# Reading a Nanobody Interface, One Edit at a Time

The target is a putative antirestriction protein from Enterobacterales, and the sequence used here may be only one domain of it. The binder is a nanobody of 115 residues. Both chains are numbered sequentially as shown, not by an antibody scheme.

Target sequence: MNTQTPAAFHVDRYVKMRFLPMLFSHDYVRAEHNVFLYASRFLSGYDGCEWEFIVLKKGGGFMQPCAAEWHFVSPDNGADLALSAEAAGLVITALVLNHRSWMYDRHDEPELCEHYCQRFRQLLAYAETHCEAAAIFRALD

Starting design: QVQLQESGGGLVQAGGSLRLSCAASGSTSFRFETTWYRQAPGKQREWVATMDFIGDTEYASSVEGRFTLSRDNAKNTVYLQMNSLKPEDTAVYYCNLRRILRQYWGQGTQVTVSS

Predicted starting complex, target first:
Amino acid sequence: MNTQTPAAFHVDRYVKMRFLPMLFSHDYVRAEHNVFLYASRFLSGYDGCEWEFIVLKKGGGFMQPCAAEWHFVSPDNGADLALSAEAAGLVITALVLNHRSWMYDRHDEPELCEHYCQRFRQLLAYAETHCEAAAIFRALD
Amino acid sequence: QVQLQESGGGLVQAGGSLRLSCAASGSTSFRFETTWYRQAPGKQREWVATMDFIGDTEYASSVEGRFTLSRDNAKNTVYLQMNSLKPEDTAVYYCNLRRILRQYWGQGTQVTVSS
Repeated sequence: MNTQTPAAFHVDRYVKMRFLPMLFSHDYVRAEHNVFLYASRFLSGYDGCEWEFIVLKKGGGFMQPCAAEWHFVSPDNGADLALSAEAAGLVITALVLNHRSWMYDRHDEPELCEHYCQRFRQLLAYAETHCEAAAIFRALD
Repeated sequence: QVQLQESGGGLVQAGGSLRLSCAASGSTSFRFETTWYRQAPGKQREWVATMDFIGDTEYASSVEGRFTLSRDNAKNTVYLQMNSLKPEDTAVYYCNLRRILRQYWGQGTQVTVSS
């Protein structure tokens, strides 16, 4: 009975080669690098870490950085927030998904653009129900 | 709350140069994703160049090597340096600032390249 499956759940690291293409399609190596660069830009004290892979029950997923809590700072919108690892992962992954959807649109890559748009919508739908939703959407503002 | 002003357009001979400016005013930082588009008469708007959130630049193949983006954070201004201009570069050039939940457009600046 699948009624007890949580809305978001960790996947084993040995399935990385399936998770990344599911989330980022065939250009997942560059997308994964975007995640690390955005974490370096926006998460105070980030200097590399292991990332967890989280699958969403209703489709899509996100990457989550290792520490328990992160300080998200963005001069772009003035955000200065304490986020849990899950909330930080949601924000960083959403930023990357959104960025790459626009990139594929500019390059007239409609299938890739739609893929990233779908993953972005799935992620935001999960974020709307999150206990840190206010902080998450402040960070994405 | 954010207003964009493009400037620097005009008439120039083929082979010449122009520098377009996109100046943002209001409560903003220039850490938005900044994109230049252009639209020639009777044609669809086409992408020209983008500077993303992390500062990496990307150019359409038709302008790569001739056009260069740069920014001056103190002036909240992004520049498009256009060298080796050709008549086919004639268009109205538009600046766009983008974040996930927000997008802003300028009114456009005319560039005309004569032979």

The structures are computed, not measured, and so is every verdict on binding, which rests on how a structure prediction model scored the interface.

In the starting model, the nanobody lies across a largely helical surface. CDR2 reaches the target's Leu37, Tyr38 and Arg41 through Ile54, while Glu58 pairs with Arg106. In CDR3, Ile100 sits among Leu95, Asn98, Phe120 and Leu140, and Arg102 forms a salt bridge with Asp141. CDR1 contributes Arg31, which pairs with Asp76 but also lies near the like-charged Arg41. The site therefore mixes greasy patches with charged residues of both signs.

Each candidate below carries one or two edits to the template, meaning the best design so far.

## 1. S29V

The edit S29V swaps a small polar side chain in CDR1 for a small greasy one. In the template, Ser29 only grazes the target's Pro75 and Asp76.

The calculation disfavors the change, and the template stays as it was. The model gives no trustworthy position for Val29. With so little contact to lose, the interface does not explain the result.

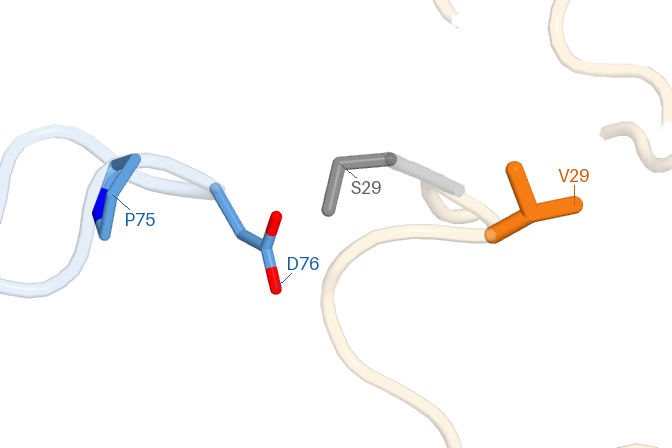
The S29V edit beside the target's Pro75 and Asp76, with the old side chain in gray, the new one in orange and the target's residues in blue. In every panel, a dashed line is a polar contact in that particular model; the text counts only contacts that most of the models share.

## 2. L101N

The edit L101N, in CDR3, replaces a greasy side chain with a polar one of similar size. Leu101 sits at the edge of the contact, lightly touching the target's Leu140 and Asp141.

This candidate is a poorer predicted binder, so Leu101 is kept. Asn101 has no reliable modelled placement. A likely reason is polarity, since an amide gains little beside a greasy residue such as Leu140.

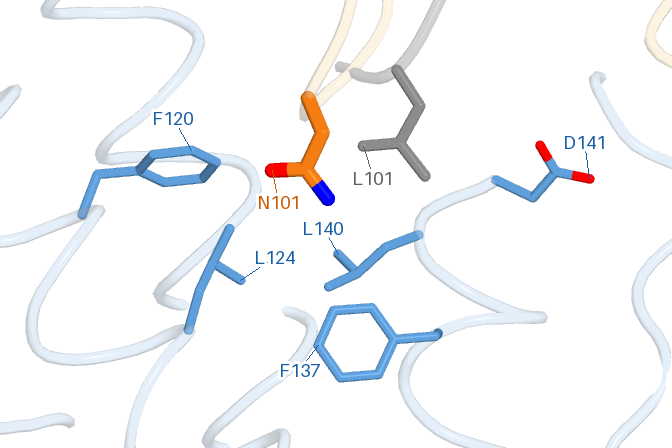
The L101N edit near the target's Phe120, Leu124, Phe137, Leu140 and Asp141.

## 3. E58Y

The edit E58Y puts a large aromatic ring where CDR2 has an acid. Glu58 forms a salt bridge with the target's Arg106, and it both hydrogen-bonds to His107 and packs against it.

The calculation ranks the candidate below the template, which is retained. Tyr58 is not placed with confidence. The loss probably reflects charge: tyrosine has no negative charge to offer Arg106.

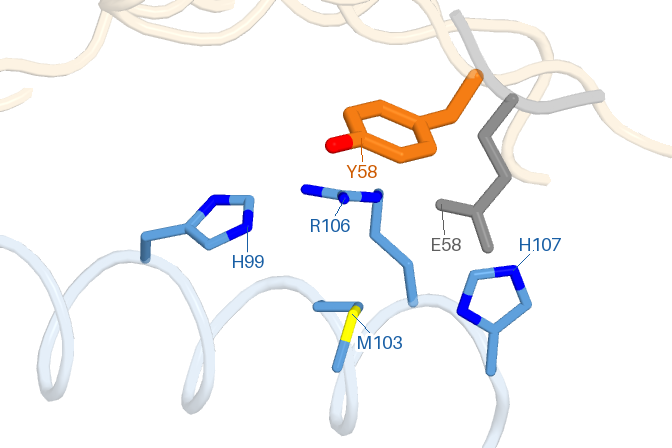
The E58Y edit near the target's His99, Met103, Arg106 and His107.

## 4. D52N and R99G

Two edits arrive together: D52N in CDR2 and R99G in CDR3. Asp52 packs against the target's His99. Arg99 lies along Asp76 and Asn77, and its side chain hydrogen-bonds to the backbone of Asp141.

The pair is disfavored, and neither edit is carried forward. Neither new residue has a dependable pose. Glycine has no side chain with which to replace arginine's contacts, which may account for part of the drop, but the share due to each edit is unknown.

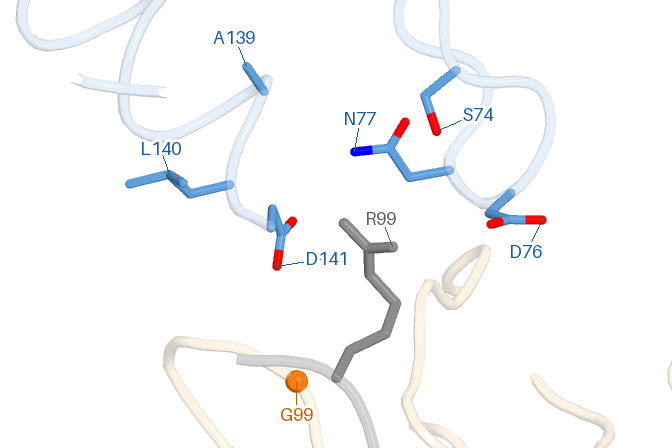
The R99G edit near the target's Ser74, Asp76, Asn77, Ala139, Leu140 and Asp141.

## 5. E58D

The edit E58D returns to position 58, this time keeping the acid but shortening its side chain. The template's Glu58 still has its salt bridge to the target's Arg106 and its contacts with His107.

The calculation sees no real difference, so the template is left unchanged. Asp58 keeps the hydrogen bond to His107, though the salt bridge is no longer seen. Retaining a negative charge near Arg106 may be what makes this swap tolerable.

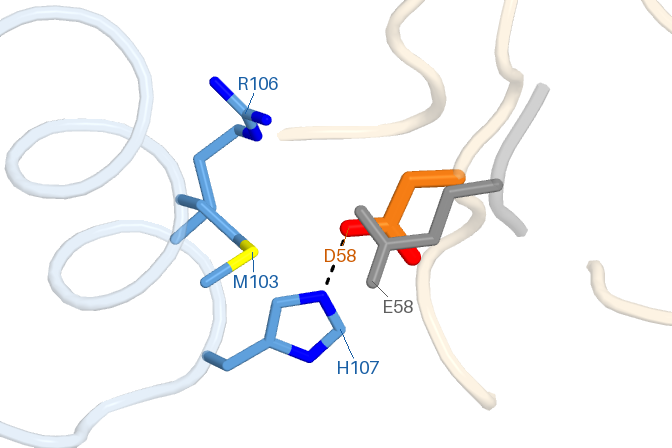
The E58D edit near the target's Met103, Arg106 and His107.

## 6. R98K and I100V

Both edits fall in CDR3: R98K keeps a positive charge, and I100V trims a greasy side chain. Arg98 packs on the target's Trp102, close to the like-charged Arg106. Ile100 nestles among Leu95, Asn98, Phe120 and Leu140.

Mild as the swaps look, together they make a poorer predicted binder, and the template stands. Neither new side chain is confidently placed. Valine's smaller size may fill the greasy pocket less well, but the lysine could equally be at fault.

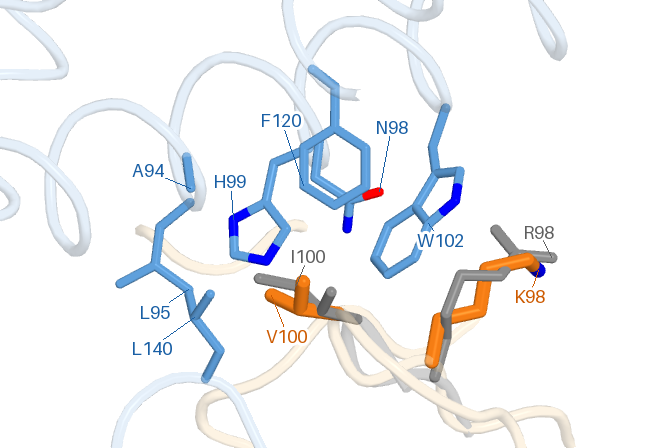
The I100V and R98K edits near the target's Ala94, Leu95, Asn98, His99, Trp102, Phe120 and Leu140.

## 7. S29M and G55E

S29M lengthens a CDR1 side chain, and G55E adds an acid to CDR2. Ser29 merely brushes the target's Pro75 and Asp76, while Gly55 comes just within reach of Arg41.

The calculation favors this candidate, and both edits join the template. Glu55 forms a salt bridge with Arg41, a natural match of opposite charges that plausibly helps. Met29 finds no lasting contact. Elsewhere, Phe53 now also packs on Phe42 and Leu95, and the side chain of Arg31 bonds to the backbone of Asp141. The gain belongs to the pair, as neither edit is tested alone.

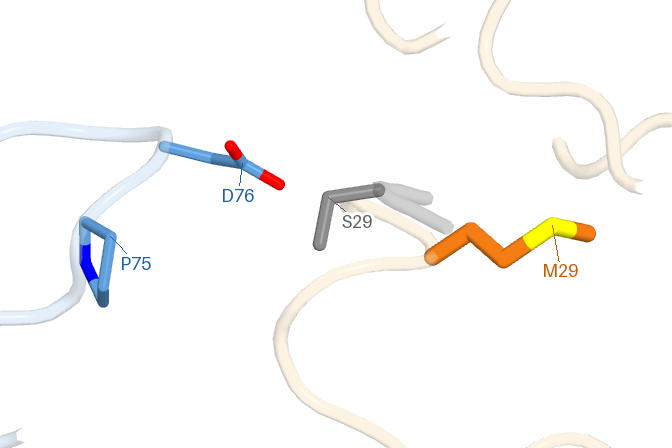
The S29M edit near the target's Pro75 and Asp76.

## 8. E58Y and R98N

E58Y appears again, now on the new template and alongside R98N. Glu58 holds its salt bridge with the target's Arg106, and Arg98 packs on Trp102.

The double edit is strongly disfavored, and the template keeps both original residues. Neither replacement settles into a credible pose. Losing the acid opposite Arg106 fits the earlier result for E58Y alone, although the contribution of R98N cannot be separated.

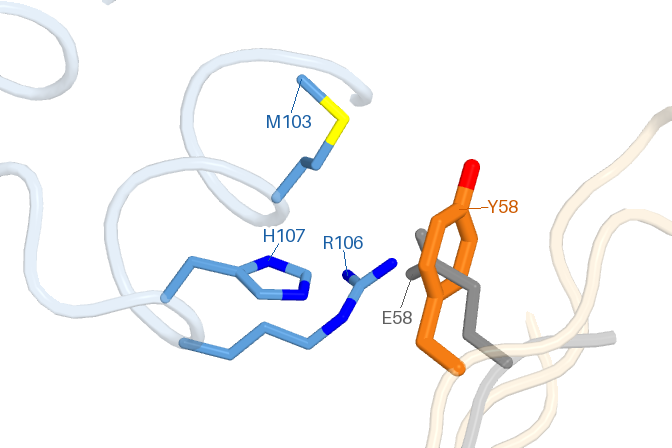
The E58Y edit near the target's Met103, Arg106 and His107.

## 9. F53W

The edit F53W exchanges one aromatic side chain in CDR2 for a larger one. Phe53 packs on the target's Tyr38, Phe42 and Leu95, and its backbone hydrogen-bonds to Arg41.

The result is a much poorer predicted binder, so Phe53 remains. The model cannot settle on a position for Trp53. Size is the simplest suspect: the space that holds phenylalanine may not admit the bulkier ring system.

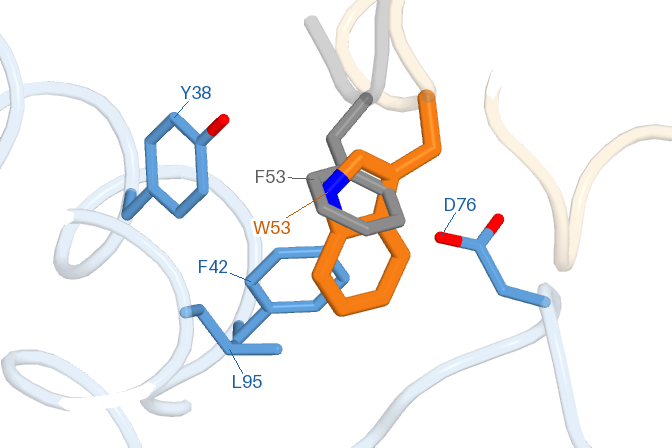
The F53W edit near the target's Tyr38, Phe42, Asp76 and Leu95.

## 10. I54N and L101V

I54N makes a greasy CDR2 position polar, while L101V shortens a greasy side chain in CDR3. Ile54 packs on the target's Leu37 and Tyr38; Leu101 now packs on Phe137 and Leu140.

The calculation marks the pair down heavily, and the template does not change. Neither new residue is placed with any certainty. A polar side chain against Leu37 is a plausible cause, but the two effects remain entangled.

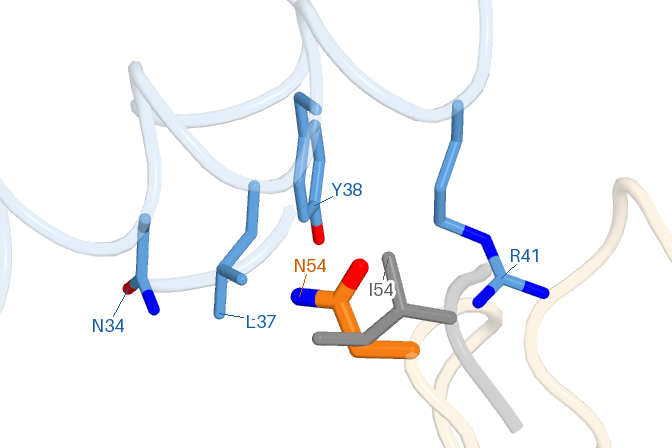
The I54N edit near the target's Asn34, Leu37, Tyr38 and Arg41.

## 11. F30G

The edit F30G strips an aromatic side chain from CDR1. Phe30 packs on the target's Arg41 and Pro75.

The predicted effect is close to nil, and the template keeps Phe30. Gly30 makes only slight contact with Asp76, while the neighboring Arg31 picks up packing on Asn77. It seems the phenylalanine ring contributes little that the interface cannot do without.

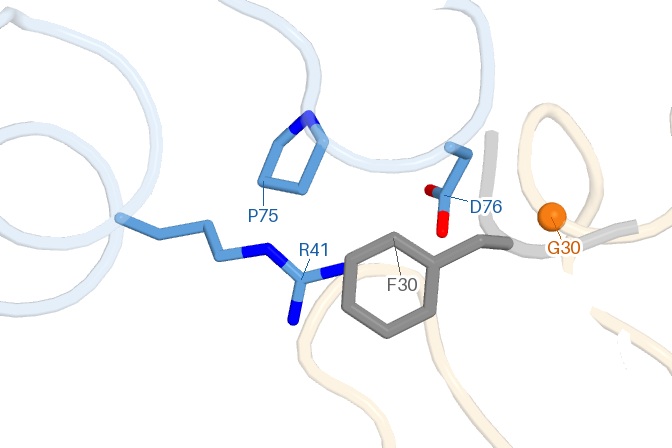
The F30G edit near the target's Arg41, Pro75 and Asp76.

## 12. R102V

The edit R102V replaces a charged CDR3 side chain with a short greasy one. Arg102 packs on the target's Asp141 and forms a salt bridge with it.

The calculation disfavors this swap by a wide margin, so Arg102 stays. Val102 has no convincing pose. The likely reason is direct: valine cannot supply the positive charge that answers Asp141.

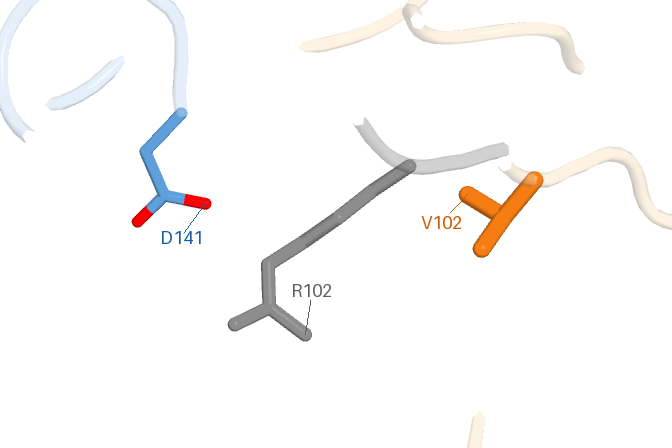
The R102V edit beside the target's Asp141.

## 13. E58H

The edit E58H tries a third kind of side chain at position 58, an aromatic ring that can be neutral or positively charged. The template's Glu58 pairs with the target's Arg106.

This is a far poorer predicted binder, and the glutamate is retained. His58 is not reliably positioned. Histidine brings no negative charge, and when protonated it would repel Arg106, which probably explains the fall.

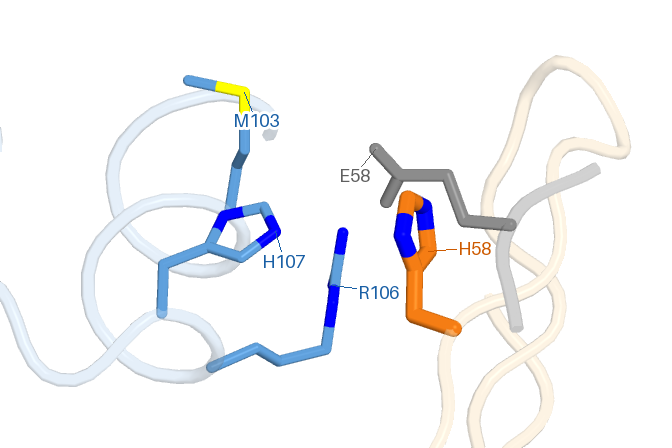
The E58H edit near the target's Met103, Arg106 and His107.

## 14. F30N and L101F

F30N turns an aromatic CDR1 position polar, and L101F turns a greasy CDR3 position aromatic. Phe30 packs on the target's Arg41 and Pro75; Leu101 packs on Phe137 and Leu140.

The calculation strongly favors the pair, and both edits enter the template. Phe101 keeps its two partners and adds Leu124, so its larger greasy surface may be part of the gain. Asn30 hydrogen-bonds to Arg41 through its backbone. Nearby, Glu33 gains a salt bridge with Arg106, while Phe53 loses its packing on Leu95. No single edit can claim the improvement.

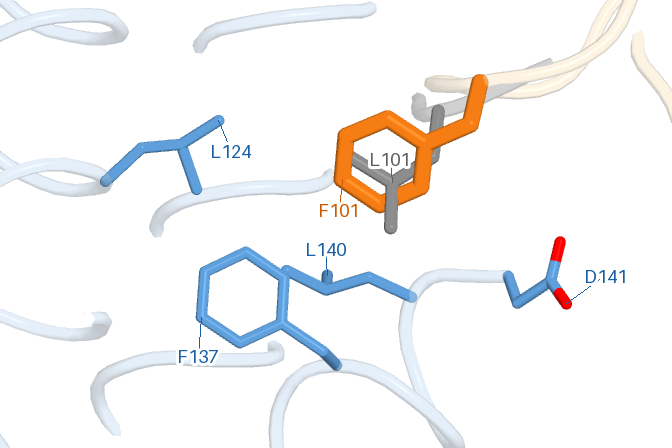
The L101F edit near the target's Leu124, Phe137, Leu140 and Asp141.

## 15. F53L

The edit F53L replaces the CDR2 phenylalanine with a smaller, non-aromatic greasy side chain. Phe53 packs on the target's Tyr38 and Phe42, with its backbone bonded to Arg41.

The candidate is a better predicted binder, and Leu53 is carried forward. It keeps all of those contacts, while Ile100 loses its packing on Leu95. The contact list shows no gain to explain the preference, though a smaller side chain may simply fit more comfortably here.

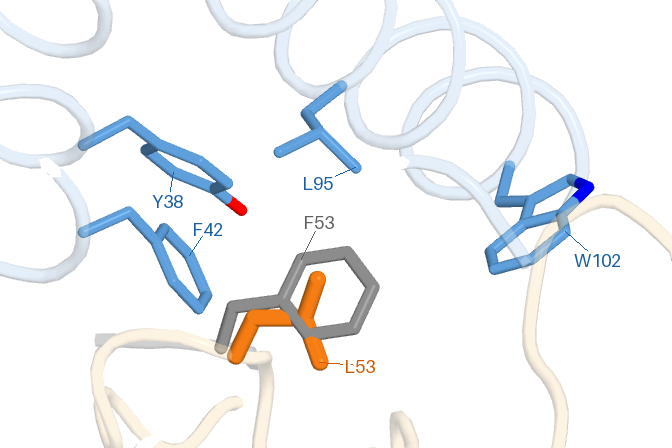
The F53L edit near the target's Tyr38, Phe42, Leu95 and Trp102.

## The finished design

The last template is the best design overall, and the calculation places it far above the start. It carries S29M, F30N, F53L, G55E and L101F, and its modelled interface is confident.

Final design: QVQLQESGGGLVQAGGSLRLSCAASGSTMNRFETTWYRQAPGKQREWVATMDLIEDTEYASSVEGRFTLSRDNAKNTVYLQMNSLKPEDTAVYYCNLRRIFRQYWGQGTQVTVSS

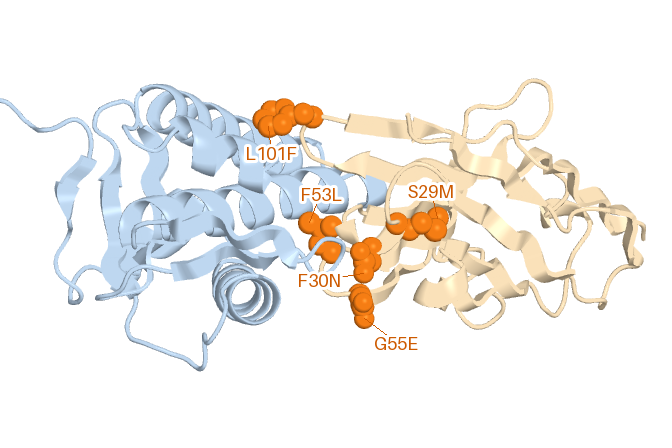
The whole final complex, with the target in pale blue, the binder in pale orange and the side chains that differ from the start as orange spheres.

## What this target wants from a binder

The predictions favor matching charge with charge. Position 58 should carry an acid facing the target's Arg106: aspartate is tolerated, whereas tyrosine and histidine are disfavored. Position 102 should keep its arginine for Asp141, since valine there is costly. An acid at position 55 can pair with Arg41, but its benefit was seen only alongside S29M.

Between the charges, the surface calls for greasy side chains of suitable size. At position 53, leucine is preferred to phenylalanine, and tryptophan is strongly disfavored. Position 101 appears to want a greasy side chain: asparagine does worse there, and phenylalanine belongs to the most favorable pair, though its own share is unproven. Ile54 and Ile100 sit in similar surroundings and look worth keeping, but their replacements were tested only in company.

CDR1 is less clear-cut. Position 30 does not need its aromatic ring, and valine at position 29 is disfavored for no visible reason. Arg31, never varied, pairs with Asp76 in the final model.

The edits to avoid, then, are those that remove the charge facing Arg106 or Asp141, or force extra bulk into position 53. Polar side chains in the greasy patches also look like a poor choice.